The binder covers a largely nonpolar surface of strands, loops and helical turns on the target, a prolyl 4-hydroxylase alpha subunit Fe(2+) 2OG dioxygenase domain-containing protein. Nothing here is measured: all structures and effects on binding are computed.

Target sequence: MIEVYDNFLPEEVFTPIKEYIFGGQMPWYYSSNSVKKGDNCPQFSHMCYANCIPISDVFERIKPVFATLNPIGINRVKFNATSRTPKIVKKPLHIDITGQCESPDPPYPNVPNYHICVIYFNDNNGYTYFEDGQKIESKENRAVIFEGDLLHAGTSCSDADLRVVLNIDYSKWL

Starting binder sequence: MKEEMRKLMEEVRDIDSKEDLDELIEYLENKMKKNKEDLASYYALGNQYAQAIQKAIDMGYDKEALKEAQKEFRGR

Computed backbone of the complex, before any changes:
């Protein structure tokens, strides 16, 4: 199931986060690929939480998000920023976490009732798309929440300098 | 923290009785309560709690009863 929520975060939570991530002090880390080596989809990212620990002080800034999301457990929290392209570029369809216990990297085991929340931090003509062709447009303070076993991907945008999202991989309450 | 979570994951994986699983679930709930003020630890423990609940489902526990028990736990 794919659920869309407009105005997902209270403004007093959303606005300070947006101001920080666009304000020039946010560290962004470059990658030559988005999903896999050779995919020609470079992006910037900032990992806030992984391996059962905060990776960055930015985690402190986004803690109020969890009051709205109400996860049972958190596997990964990461910002992605994709630079403008002349035409929208689709990233490859993928699953973030396979849920296999034998992976030596996080998450350590399966992520039960595994869900992904994508929160959009600016309006643009990029989108999140699914294997069945559904597209969720990037609208400021919109969240899309879906089962983590769904093949999905983001895109670039052509009408703003960046497309910025927060990705949260988490376990949902029954 | 990383090593503790690995040990808990292995314990959940290897449990084969409902009685032991019930005890582990209660342990995890109590430990999460004690860590409410440390969200990084709380959500890491929550990952293991979610695995224990999934194990319970796999062992034939009533899913609706588990859902109601989770609501009660959240309300404490």
């Amino acid at each position: 199931m794919i659920e869309v929520y407009d105005n997902f975060l209270p403004e007093e939570v959303f606005t300070p986060i947006k101001e920080y991530i666009f304000g020039g002090q946010m560290p962004w880390y470059y990658s030559s690929n988005s999903v896999k080596k050779g995919d020609n989809c470079p992006q910037f990212s900032h990992m806030c939480y992984a391996n059962c620990i905060p990776i960055s002080d930015v985690f402190e800034r986004i803690k109020p998000v969890f009051a709205t999301l109400n996860p049972i457990g958190i596997n990964r929290v990461k910002f992605n920023a994709t630079s403008r392209t002349p035409k929208i570029v689709k990233k490859p369809l993928h699953i973030d976490i396979t849920g296999q216990c034998e992976s030596p990297d996080p998450p350590y085991p399966n992520v039960p009732n595994y869900h992904i929340c994508v929160i959009y931090f600016n309006d643009n003509n990029g989108y999140t798309y699914f294997e069945d062709g559904q597209k969720i447009e990037s609208k400021e303070n919109r969240a899309v929440i879906f089962e983590g076993d769904l093949l999905h991907a983001g895109t670039s945008c052509s009408d703003a300098d960046l497309r910025v999202v927060l990705n949260i991989d988490y376990s949902k309450w029954l | 923290m990383k090593e503790e979570m690995r040990k808990l994951m292995e314990e959940v994986r290897d449990i084969d009785s409902k009685e032991d699983l019930d005890e582990l679930i209660e342990y995890l709930e109590n430990k999460m309560k004690k860590n409410k003020e440390d969200l990084a630890s709380y959500y890491a423990l929550g990952n293991q709690y979610a695995q224990a609940i999934q194990k319970a489902i796999d062992m034939g526990y009533d899913k609706e009863a588990l859902k109601e028990a989770q609501k009660e736990f959240r309300g404490r």

The 76-residue minibinder meets this surface mainly through helices 3 and 4. Each trial makes substitutions in the incumbent, the best design so far, and is compared with it.

## Trial 1: position 51

Once Gln51Trp is in the sequence, predicted affinity stays about the same. The helix 3 glutamine lies against target Pro109 and Pro112 and hydrogen-bonds to the backbone of Asn110. Tryptophan loses the bond but touches the same residues, so added packing may compensate. The starting design remains the incumbent.

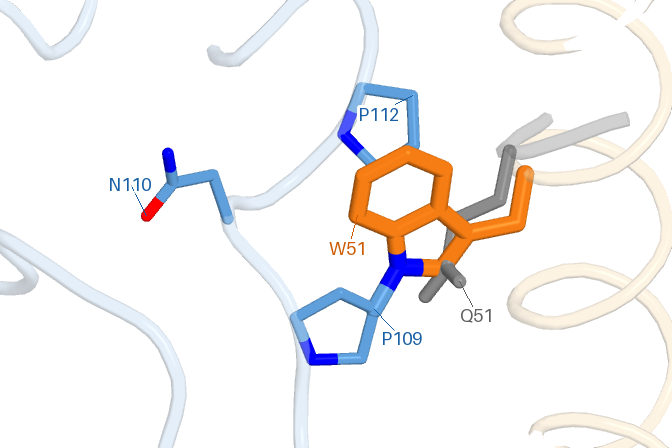
Gln51Trp beside target Pro109, Asn110 and Pro112, with the old side chain gray, the new one orange and target residues blue. Each close-up shows one of several predicted models, with close polar atoms joined by dashes; the text follows the consensus of the predictions, so the two can differ.

## Trial 2: positions 40 and 51

For Ala40Phe + Gln51Val, predicted affinity reads flat. In helix 3, phenylalanine extends alanine's contact with target Pro54 to target Ile53, while valine loses glutamine's hydrogen bond and only grazes Pro112. Binder Met1 also reaches target Asn51 and Cys52. Gains and losses may cancel, and neither substitution is kept.

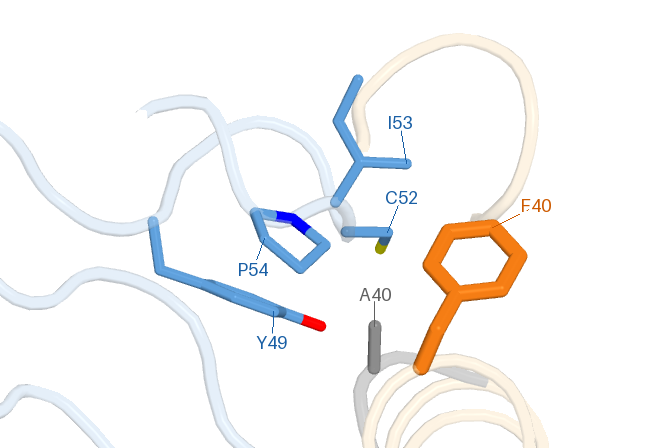
Ala40Phe with target Tyr49, Cys52, Ile53 and Pro54.

## Trial 3: positions 5 and 53

In the Met5Val + Ile53Leu variant, the binder's modelled hold is essentially unchanged. Valine gives position 5, in helix 1, a new contact with target Cys101. In helix 3, leucine gives up isoleucine's contact with target Leu174 and merely brushes Ile72. The incumbent stands.

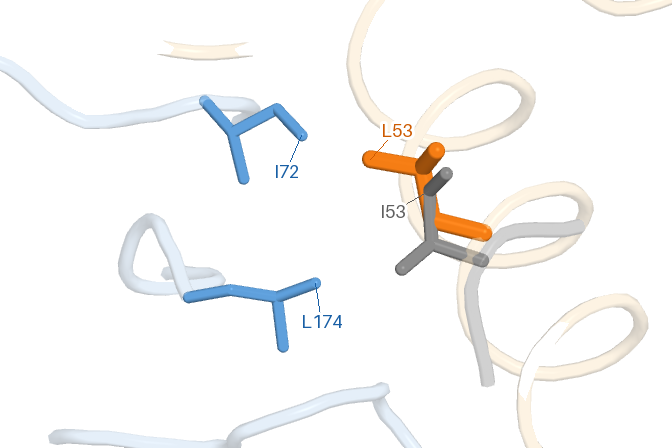
Ile53Leu with target Ile72 and Leu174.

## Trial 4: position 50

Against the incumbent, Ala50Thr computes as negative for binding. The helix 3 alanine nestles against target Ile72 and Pro112. Threonine keeps Pro112 but trades Ile72 for Ser171, and binder Met9 picks up target Ser103. A branched, polar side chain probably fits this nonpolar spot poorly, and alanine stays.

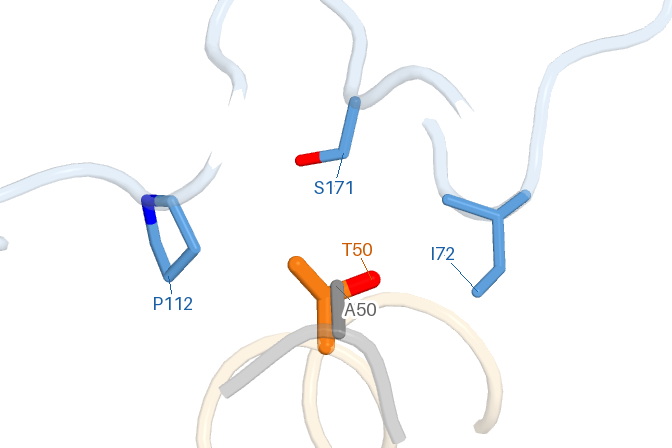
Ala50Thr among target Ile72, Pro112 and Ser171.

## Trial 5: position 1

With Met1Phe in place, affinity is expected to stay level. The terminal methionine has no lasting target contact, whereas phenylalanine rests on target Cys52. A contact from a potentially mobile chain end may be worth little, and the substitution is dropped.

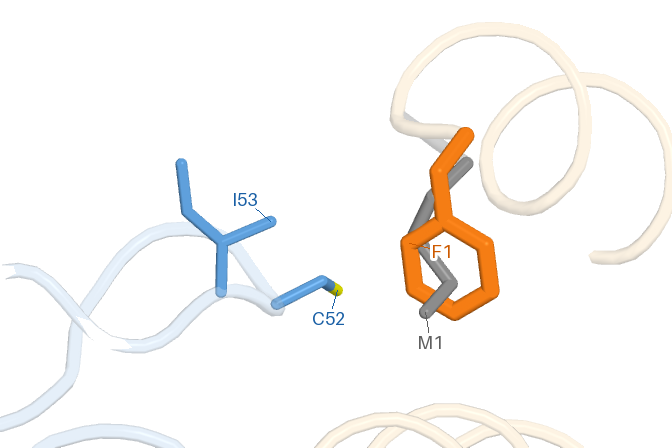
Met1Phe near target Cys52 and Ile53.

## Trial 6: position 70

Predicted affinity goes down with Gln70Phe. The helix 4 glutamine touches target Trp173 and Leu174 and hydrogen-bonds to the Leu174 backbone. Phenylalanine contacts Ile72 and Trp173 but cannot make that bond. Binder Tyr49, Phe73 and Arg74 all lose Trp173, although Arg74 gains a hydrogen bond to target Asn70. The ring seems to disrupt the cluster around the tryptophan, so glutamine is retained.

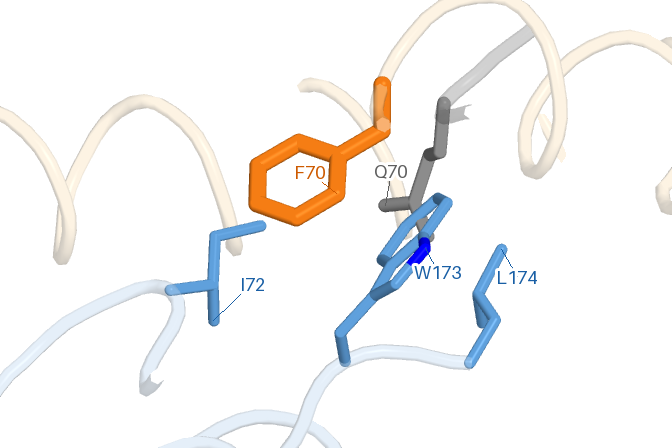
Gln70Phe with target Ile72, Trp173 and Leu174.

## Trial 7: position 5

In the Met5Val variant, the predicted grip on the target is about the same. Methionine makes no persistent contact, while valine meets target Cys52 and Cys101 without evident benefit. This suggests that Ile53Leu in trial 3 is also roughly neutral. The incumbent is unchanged.

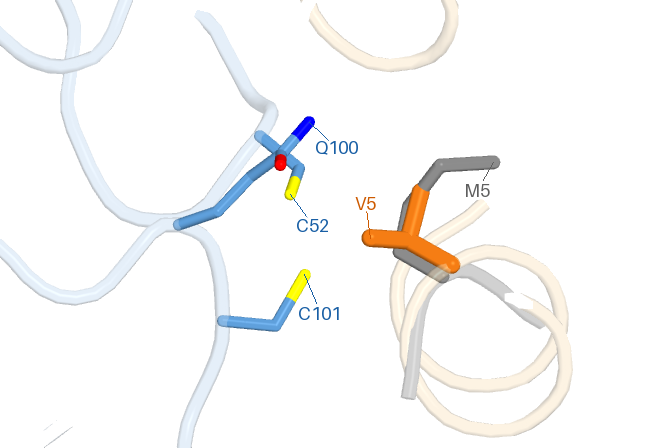
Met5Val near target Cys52, Gln100 and Cys101.

## Trial 8: position 44

Set against the incumbent, Ala44Thr is computed to be neutral for binding. The helix 3 alanine skims target Tyr49 and Cys52, and threonine adds a hydrogen bond to the Cys52 backbone. That bond may only repay the cost of taking the hydroxyl out of water. Alanine remains.

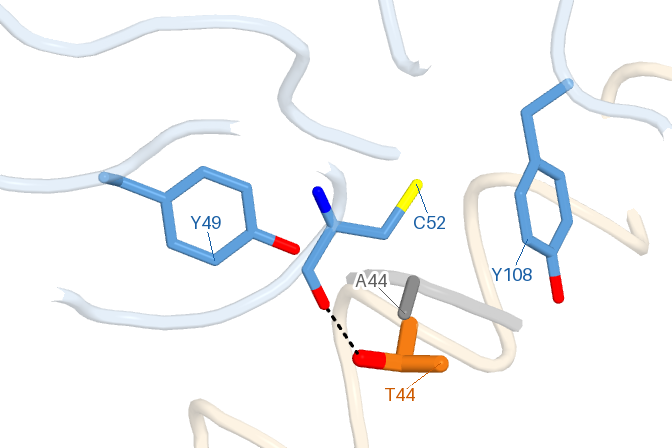
Ala44Thr with target Tyr49, Cys52 and Tyr108.

## Trial 9: positions 44 and 66

Once Ala44Val + Leu66Arg is introduced, modelled affinity holds steady. Valine, like alanine, only skims target Tyr49 and Cys52. In helix 4, arginine is as marginal to target Leu174 as leucine is. The interface scarcely changes, and the pair is not kept.

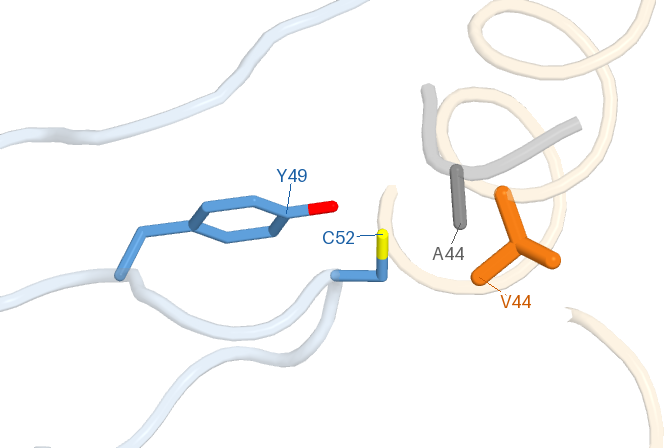
Ala44Val beside target Tyr49 and Cys52.

## Trial 10: positions 51 and 70

For Gln51Asn + Gln70Tyr, predicted affinity falls. The shorter asparagine keeps target Pro112 but loses Pro109 and the bond to Asn110. Tyrosine, like phenylalanine earlier, exchanges Leu174 and its backbone bond for Ile72. Binder Tyr49 and Phe73 lose Trp173, and Ile57 loses Leu174, despite new contacts from Met1, Ala40 and Arg74. The resemblance to trial 6 points to position 70, though neither substitution is isolated. Both are discarded.

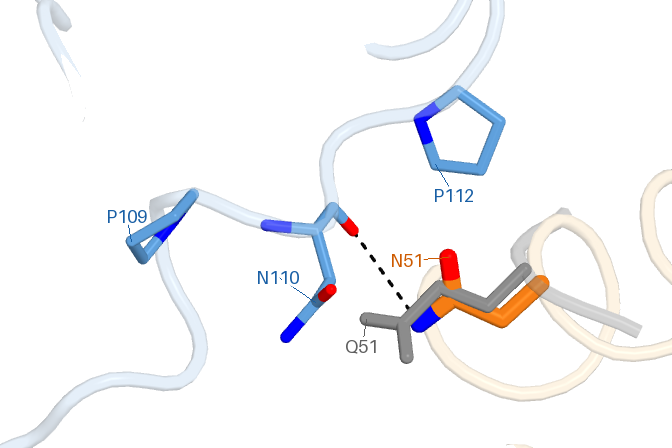
Gln51Asn with target Pro109, Asn110 and Pro112.

## Trial 11: position 28

In the Leu28Ile variant, the binder's modelled hold is stronger. Neither side chain at this helix 2 position has a stable target contact, and the only interface change is that binder Tyr43 loses target Gly73. The contacts do not explain the gain, which might arise from packing within the binder. This variant becomes the incumbent.

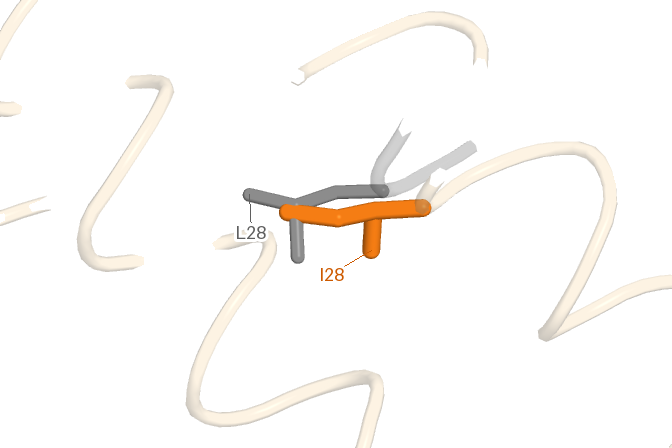
Leu28Ile, with no target residue close enough to be drawn.

## Trial 12: positions 2 and 40

Relative to the new incumbent, Lys2Arg + Ala40Gly computes as positive for binding. In helix 1, lysine grazes target Ile53 and arginine grazes target Asn51. Glycine gives up alanine's contact with Pro54, but the binder backbone at both Gly40 and Ala44 now hydrogen-bonds to target Tyr49. Binder Met5 gains Cys52, and Tyr43 regains Gly73. Removing the methyl group plausibly lets helix 3 settle closer, although glycine is not tested alone. Both substitutions are carried forward.

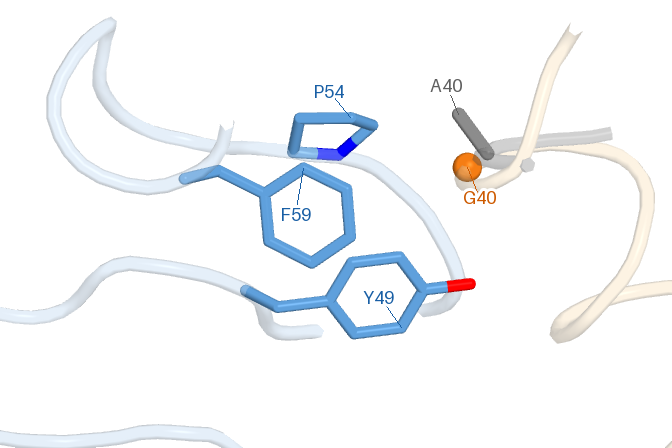
Ala40Gly with target Tyr49, Pro54 and Phe59.

## Trial 13: positions 40 and 48

With Gly40Ser + Gln48Ile in the sequence, affinity is predicted to be lower. Serine touches target Pro54, as alanine does, and the backbone bonds to target Tyr49 disappear, along with Met5's contact with Cys52 and Tyr43's with Gly73. Position 48 in helix 3 engages the target with neither side chain, making serine the likelier cause. The incumbent stands.

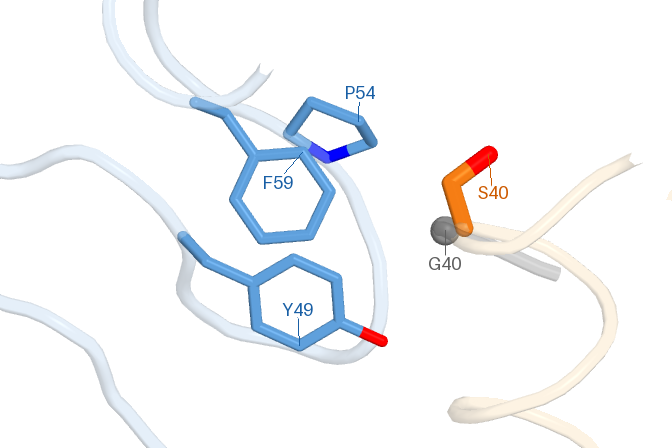
Gly40Ser with target Tyr49, Pro54 and Phe59.

## Trial 14: position 66

Predicted affinity registers no real change for Leu66Met. Both side chains only brush target Leu174, as arginine does in trial 9, suggesting a tolerant position at the rim of the interface. Leucine stays.

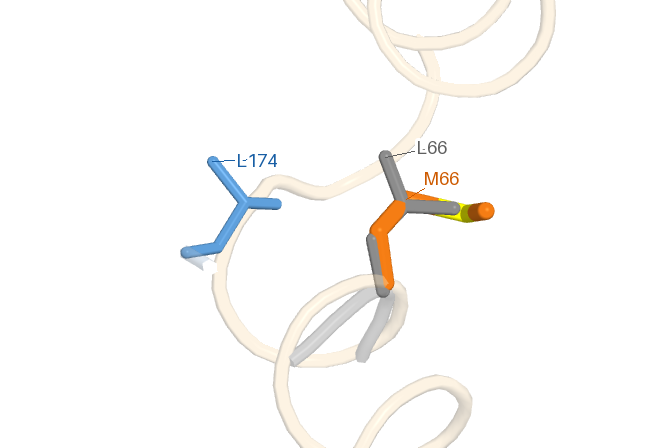
Leu66Met beside target Leu174.

## Trial 15: positions 5 and 10

In the Met5Val + Glu10Gln variant, the expected hold on the target is much the same. Valine loosens the contact that methionine now makes with target Cys52. Position 10, also in helix 1, has no sustained contact whether charged or neutral. Neither substitution is adopted.

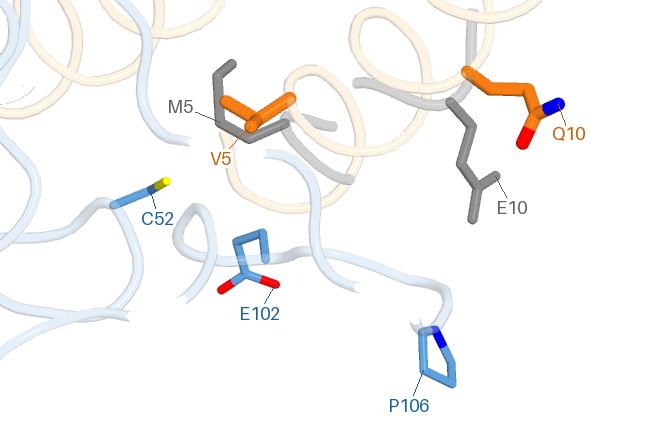
Met5Val + Glu10Gln with target Cys52, Glu102 and Pro106.

## Trial 16: position 44

Compared with the incumbent, Ala44Arg is computed to be unfavorable for binding. Arginine keeps alanine's contact with target Cys52, but the backbone bonds from positions 40 and 44 to target Tyr49 are lost. Binder Met5 leaves Cys52, while Leu66 gains Leu174. The long, charged side chain probably obstructs a close approach. Alanine is retained.

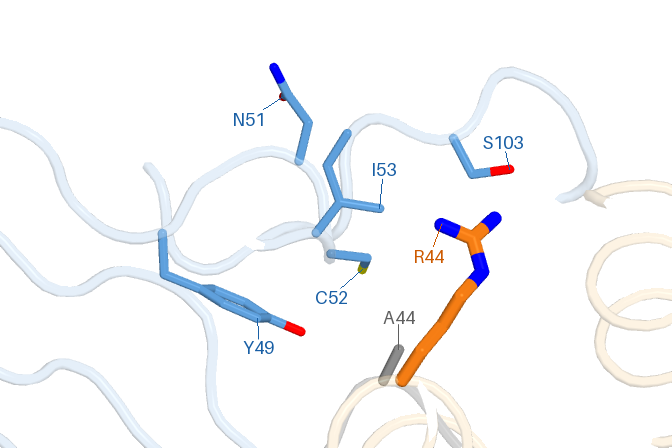
Ala44Arg with target Tyr49, Asn51, Cys52, Ile53 and Ser103.

## Trial 17: positions 40 and 43

Once Gly40Val + Tyr43Met is in the sequence, modelled affinity is lower. Valine rests on target Pro54, and the backbone bonds to target Tyr49 again vanish. In helix 3, methionine preserves tyrosine's contacts with Pro71, Gly73 and Ile74 but misses Phe66. Binder Gln51 also loses its bond to Asn110. Either substitution could be responsible, and neither is kept.

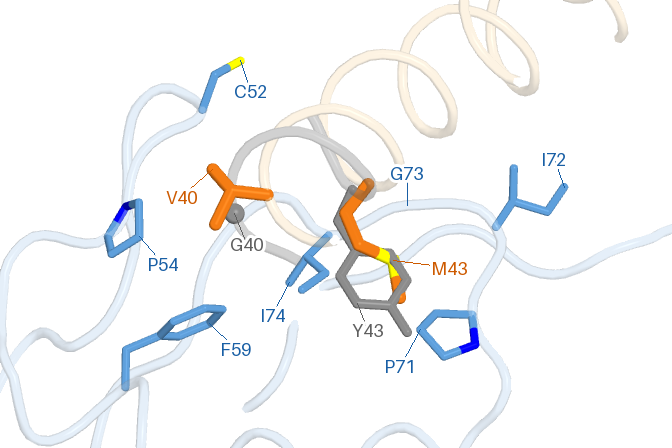
Gly40Val + Tyr43Met with target Cys52, Pro54, Phe59, Pro71, Ile72, Gly73 and Ile74.

## The resulting design

The best design overall is that of trial 12, carrying Lys2Arg + Leu28Ile + Ala40Gly. It is predicted to bind better than the starting design, and its interface is modelled with confidence.

Final binder sequence: MREEMRKLMEEVRDIDSKEDLDELIEYIENKMKKNKEDLGSYYALGNQYAQAIQKAIDMGYDKEALKEAQKEFRGR

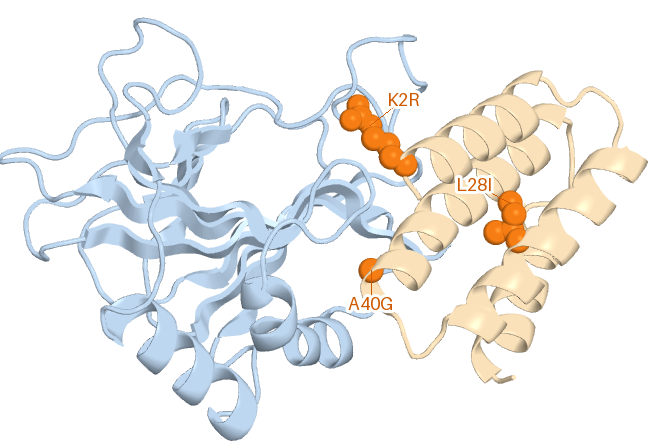
The whole final complex, with the target pale blue, the binder pale orange and side chains that differ from the start as orange spheres.

## What the predictions favor

Binder helix 3 carries most of the interface. The predictions favor glycine at 40 and a small residue at 44, apparently so that the backbone can hydrogen-bond to target Tyr49. Every side chain tried at 40 meets Pro54 instead. Alanine suits position 50, against target Ile72 and Pro112. The best design also retains Tyr43 across target Phe66, Pro71, Gly73 and Ile74, and the untested Asn47 bond to the Ile74 backbone.

In helix 4, the predictions favor glutamine at 70, bonded to the backbone of target Leu174. Around it, binder Tyr49, Phe73 and Arg74 cover Trp173, while Ile53, Ile57 and Lys67 cover Leu174. Away from the interface, isoleucine is preferred to leucine at 28.

The changes to avoid are aromatic rings at 70, threonine at 50, arginine at 44 and, probably, restoring a side chain at 40. Binder positions 1, 5, 51 and 66 tolerate some variation, but added contacts there bring no predicted gain.